# Designing an antibody Fv against a MYND-type domain-containing protein

The target, a MYND-type domain-containing protein from Agaricomycetidae: MGKITDAEEQLKKAVSVRMENGPAYDAAVSVENLGQVHEVKGDLEEARRVRLSHPADIMVCGNYDCPGETFDRSQLLACSGCQSAFYCGRACQVKDWRARHKTFCKKRT

The starting Fv, with VH and VL each numbered sequentially: VH: QVQLVESGGGLVQPGGSLRLSCAASGFTLAIYDMSWVRQAPGKGLEWVSAIRIVGVFTYYADSVKGRFTISRDNSKNTLYLQMNSLRAEDTAVYYCARLYYGDSGSSTLDVWGQGTLVTVSS VL: QSALTQPASVSGSPGQSITISCTGTSSDIGGYNRVSWYQQHPGKAPKLMIYGVSNRPSGVSNRFSGSKSGNTASLTISGLQAGDEADYYCSSSKGRGTPAVFGTGTKVEIK

Plausible as they may look, all structures and binding effects here are predictions, not measurements.

## VH D33Y/I53L

VH D33 hydrogen-bonded to target Y64, and VH I53 rested against target L11. Incorporating D33Y/I53L was predicted to leave affinity about the same, so neither swap was kept. The Fv shifted, with VH Y33 only grazing Y64 and VH L53 finding no steady partner. The contacts don't explain why those losses cost so little.

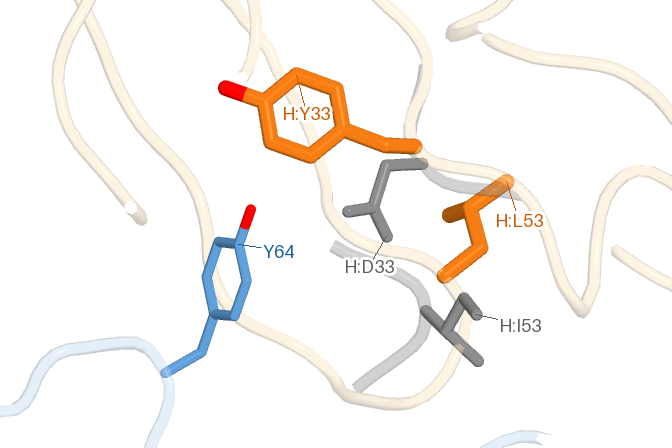
VH D33Y/I53L near target Y64, with the old binder overlaid on the new pose (old side chains gray, new ones orange, target residues blue). Only one of the repeated predictions is pictured each time, with dashes for its possible hydrogen bonds; the text counts only contacts that most of the models share.

## VH I53V

This mutant shortened VH I53, the residue against target L11. The swap was predicted to make the Fv bind better, and it became the current lead. Valine kept the L11 contact, so the smaller β-branched side chain may simply have fit this hydrophobic spot more comfortably.

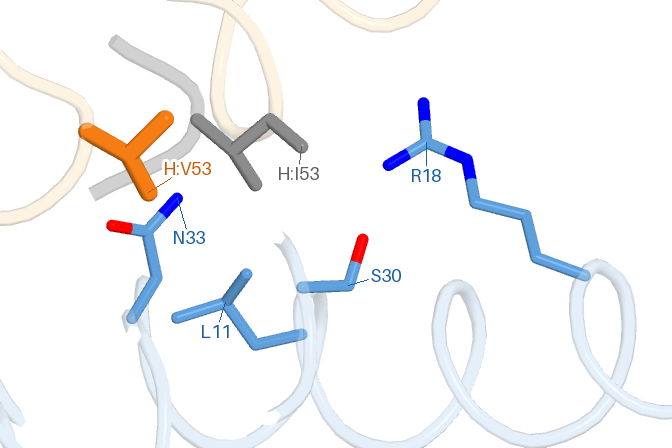
VH I53V with target L11, R18, S30 and N33.

## VH I31D and VL T98S

VH I31 lay against Q10 and A14 on a target helix, while VL T98 brushed target D65. The mutant behaved as a badly compromised binder in the prediction and was dropped. No reliable pose emerged. Placing a charge against A14's methyl group may have been costly, though neither swap was tested alone.

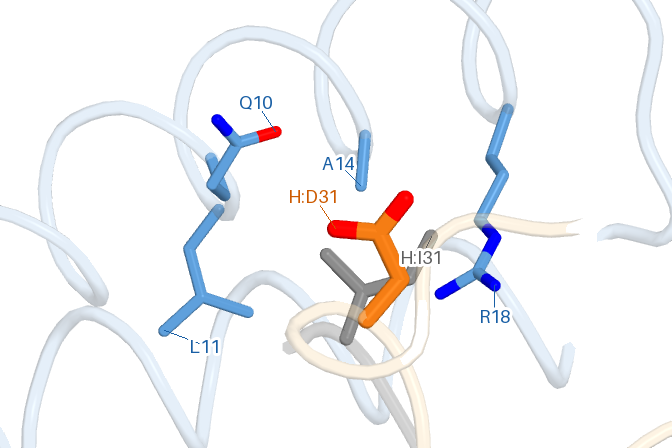
VH I31D overlaid on the earlier pose, with target Q10, L11, A14 and R18.

## VL R96Y

VL R96 nestled among target Y25, V29, V60 and Y64, hydrogen-bonded to the C61 backbone, and paired its own backbone with that of Y64. Incorporating R96Y was predicted to reduce affinity, so arginine stayed. Tyrosine lost the Y25 contact and the backbone pairing, and VH Y101 lost its hydrogen bond to Y64. The rigid ring seemingly settled less well here than the flexible arginine.

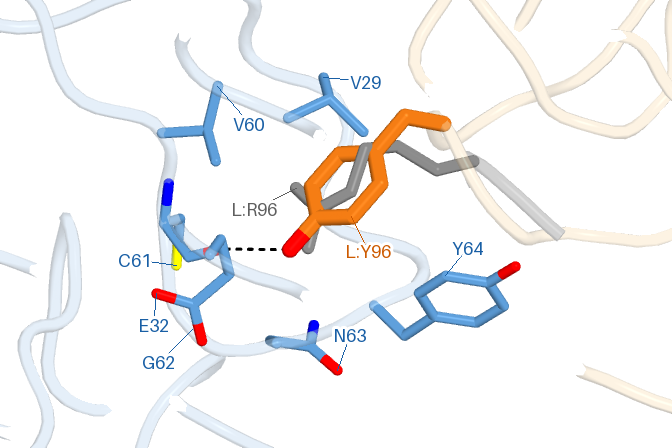
VL R96Y with target V29 and E32 and the V60–Y64 loop.

## VH I31L and VL R96Y

Here the same swap of VL R96, in its pocket by target Y64, was paired with leucine at VH I31, which touched target Q10 and A14. Together they made predicted binding far worse, with no dependable pose, and were discarded. R96Y alone had done less harm, suggesting that leucine's different branching added to the damage.

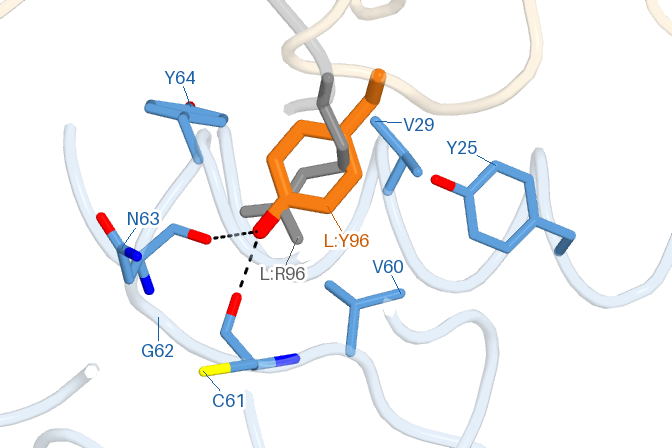
VL R96Y with target Y25, V29 and the V60–Y64 loop.

## VL R96Y/P99R

This mutant again replaced the pocket-filling VL R96, along with VL P99, which had no steady target contact. It behaved as an improved binder in the model and became the current lead.

VL R99 formed a salt bridge with target D65, and VL Y96 now retained the arginine's contacts. VH I31 also gained contact with target R18, although VH Y101 lost its bond to Y64. Since R96Y alone had hurt, the credit appeared to belong to P99R.

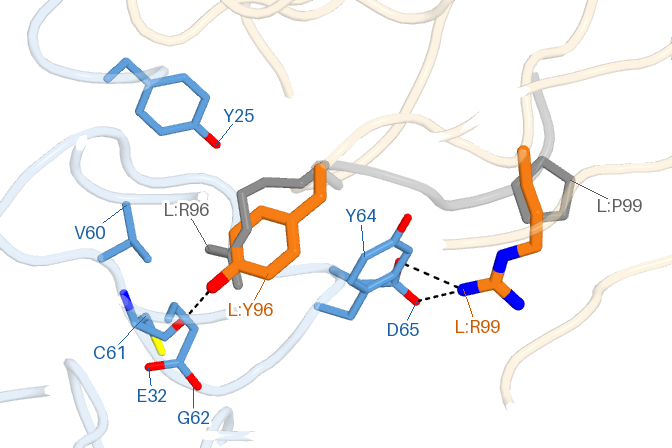
VL R96Y/P99R with target Y25, E32, V60, C61, G62, Y64 and D65.

## VL Y96R/R99K

Next, VL Y96, seated by target Y25 and Y64, reverted to arginine, while VL R99, paired with target D65, became lysine. Incorporating Y96R/R99K was predicted to boost affinity, and both went into the current lead.

VL R96 made the same pocket contacts, and VH Y101 regained its hydrogen bond to Y64. VL K99 had no steady partner, so the salt bridge was dispensable. This mutant differed from the I53V lead only by P99K, hinting that losing proline or adding positive charge was what helped.

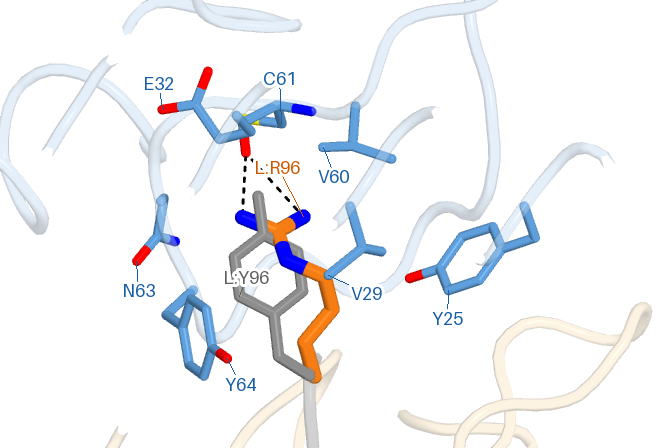
VL Y96R with target Y25, V29, E32, V60, C61, N63 and Y64.

## VH F57D/G102A

VH F57 leaned on target V40, R100 and F104, and VH G102 skimmed target P23, Y25 and D26. The swaps were predicted to make the Fv bind far worse and were set aside. The pose moved, VH D57 held no steady contact, and VH A102 merely brushed target R18. Even with R100 nearby, a small carboxylate was probably a poor substitute for a ring on this largely hydrophobic patch, though G102A may have contributed.

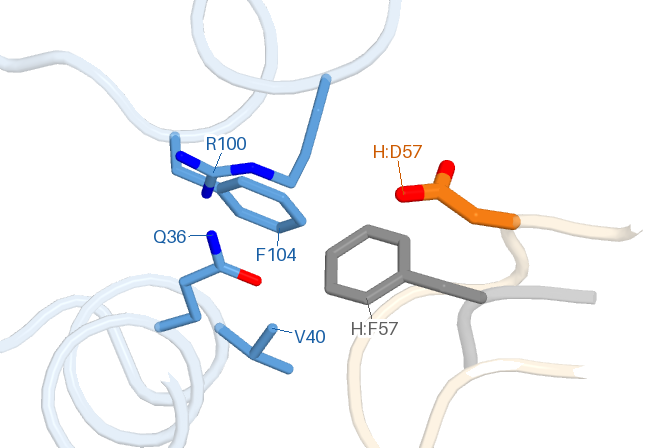
VH F57D with target Q36, V40, R100 and F104.

## VH R52M/S104N

VH R52 hydrogen-bonded to target N33 and Q36 and lay against Y64, close to the like charge of R100. VH S104 hardly reached target E69. In the prediction, this mutant was a severely compromised binder without a trustworthy pose, and the current lead stood. Methionine would remove any charge repulsion but cannot donate arginine's hydrogen bonds, a plausible cause that could not be separated from S104N.

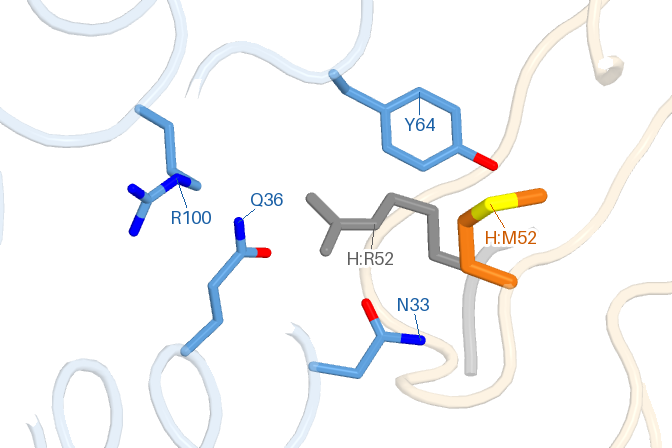
VH R52M with target N33, Q36, Y64 and R100.

## VH F57L and VL Y32R

VH F57 covered target V40, R100 and F104, while VL Y32 sat against target P67 and hydrogen-bonded to the D65 backbone. Incorporating both swaps was predicted to cut affinity sharply, and neither was kept. The model found no convincing pose. Each swap removed a flat aromatic face, and either loss could have been responsible.

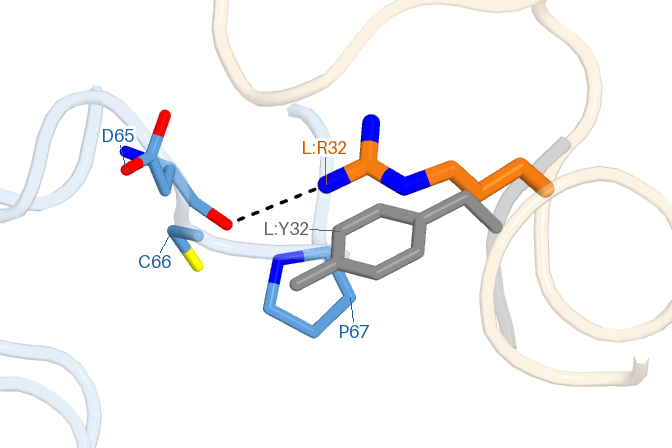
VL Y32R with target D65, C66 and P67.

## VH V53A/V56R

VH V53 contacted target L11, and VH V56 just reached target V40. The pair made the Fv a much poorer predicted binder, with no settled pose, and was dropped. Alanine may have been too short for L11, or arginine unwelcome near hydrophobic V40.

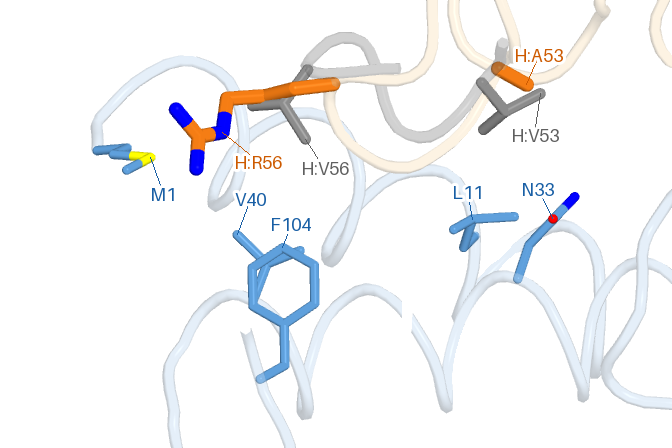
VH V53A/V56R overlaid on the earlier pose, with target M1, L11, N33, V40 and F104.

## VL K94E/G95P

VL K94 lay against target D65, and VL G95 lightly touched the target's Y64–C66 stretch. The mutant behaved as a heavily compromised binder in the model and went no further. Its pose was uncertain. Glutamate could have repelled D65, and proline could have distorted the loop carrying VL R96.

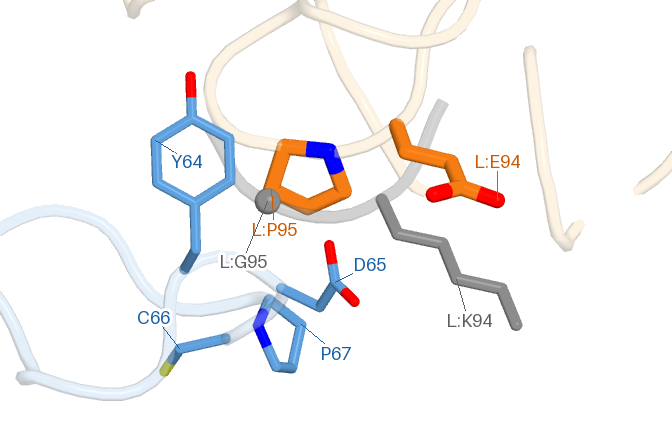
VL K94E/G95P with target Y64, D65, C66 and P67.

## VH Y100F and VL R96Y

VH Y100 made only glancing contact with target D26, whereas VL R96 filled the pocket by target Y64. Incorporating these swaps was predicted to reduce affinity greatly, so the current lead stayed.

VH F100 remained peripheral. VL Y96 still occupied the pocket but lost the backbone pairing with Y64, and VH D33 and VH Y101 both lost their hydrogen bonds to that residue. Disruption around Y64 was a likely cause, though Y100F may have shared the blame.

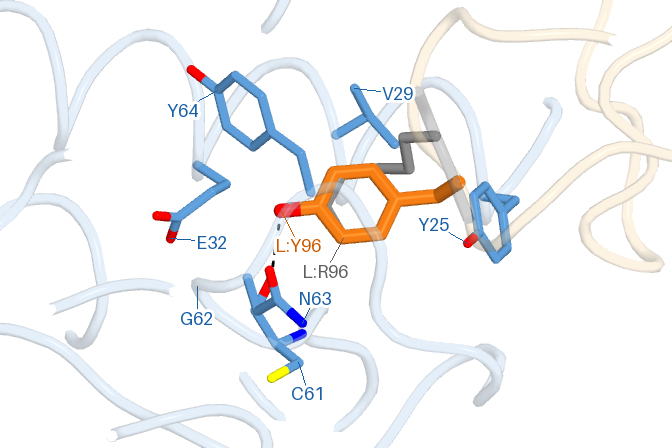
VL R96Y with target Y25, V29, E32 and the C61–Y64 loop.

## VH I31A/G105F

VH I31 rested on target Q10 and A14, and VH G105 grazed target Y25. These swaps made modelled binding far worse and were not kept. VH F105 reached target D26 and V29, but the Fv shifted, leaving VH A31 only brushing target A7 and breaking the bond from VH D33 to Y64. The new packing apparently could not make up for the displaced contacts.

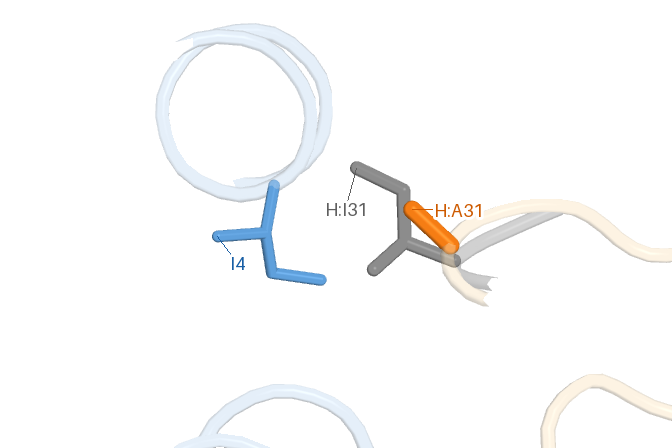
VH I31A near target I4, with the old binder overlaid on the new pose.

## VH I31Y and VL R34N

This mutant changed VH I31, against target Q10 and A14, and VL R34, which hydrogen-bonded to the backbone of target P67 and G68. It behaved as an improved binder in the prediction and became the current lead.

VH Y31 lay across target K13 and A14, and its backbone hydrogen-bonded to R18. VL N34 had no steady contact. The broad ring may have covered the helix well enough to outweigh the lost loop bonds, but neither swap was isolated.

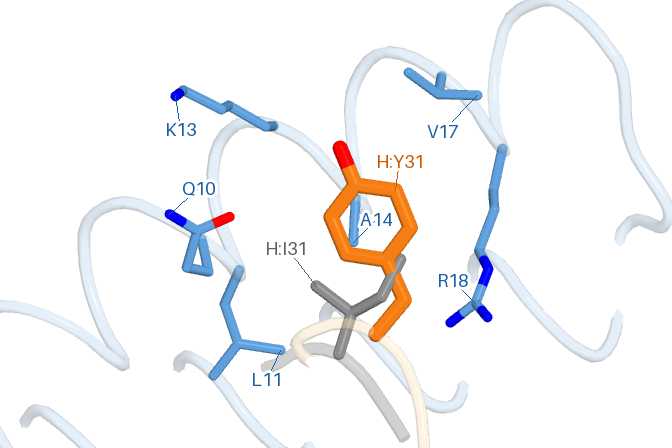
VH I31Y with target Q10, L11, K13, A14, V17 and R18.

## VL R96W

This swap put tryptophan in place of VL R96, among target Y25, V29, V60 and Y64. Incorporating R96W was predicted to lower affinity steeply, and arginine was retained. Tryptophan added contact with target E32 and a hydrogen bond to the N63 backbone, yet lost the backbone pairing with Y64. That pairing, or the positive charge, may have mattered more than extra surface.

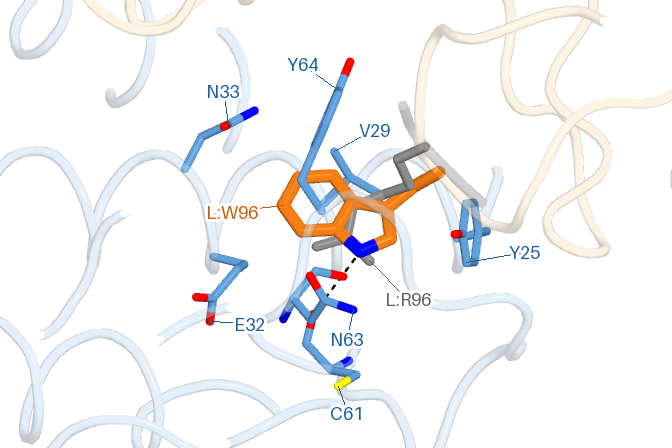
VL R96W with target Y25, V29, E32, N33, C61, N63 and Y64.

## What the target wants from a binder

The best design carried VH I31Y/I53V and VL R34N/P99K. It had a confidently modelled interface and was predicted to bind far better than the start.

Its sequence: VH: QVQLVESGGGLVQPGGSLRLSCAASGFTLAYYDMSWVRQAPGKGLEWVSAIRVVGVFTYYADSVKGRFTISRDNSKNTLYLQMNSLRAEDTAVYYCARLYYGDSGSSTLDVWGQGTLVTVSS VL: QSALTQPASVSGSPGQSITISCTGTSSDIGGYNNVSWYQQHPGKAPKLMIYGVSNRPSGVSNRFSGSKSGNTASLTISGLQAGDEADYYCSSSKGRGTKAVFGTGTKVEIK

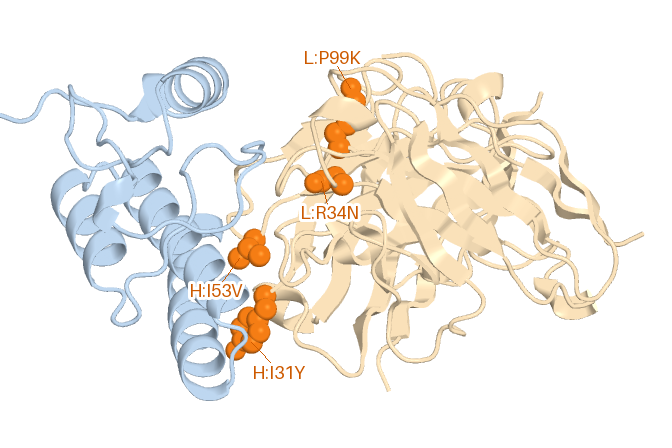
The final complex, with the target pale blue, the Fv pale orange and side chains that differ from the start as orange spheres.

The predictions favored an interface centered on target Y64, with hydrogen bonds from VH D33 and VH Y101, packing from VH R52, and backbone pairing with VL R96 and VL G97. Arginine was the safest choice at VL 96: tryptophan hurt, and tyrosine appeared in an improvement only alongside VL R99.

On the target's helices, they favored valine at VH 53 against L11, tyrosine at VH 31 over K13 and A14, a hydrogen-bonding arginine at VH 52 for N33 and Q36, and an aromatic VH 57 on V40 and F104. Along the target's loop, they favored VL Y32 on P67, VL K94 by D65, and a basic residue instead of proline at VL 99. Many of these preferences came from paired swaps and remain tentative.

The predictions argued against removing those aromatic rings, placing acids by D65 or on hydrophobic patches, and adding bulk at the expense of the backbone pairing with Y64.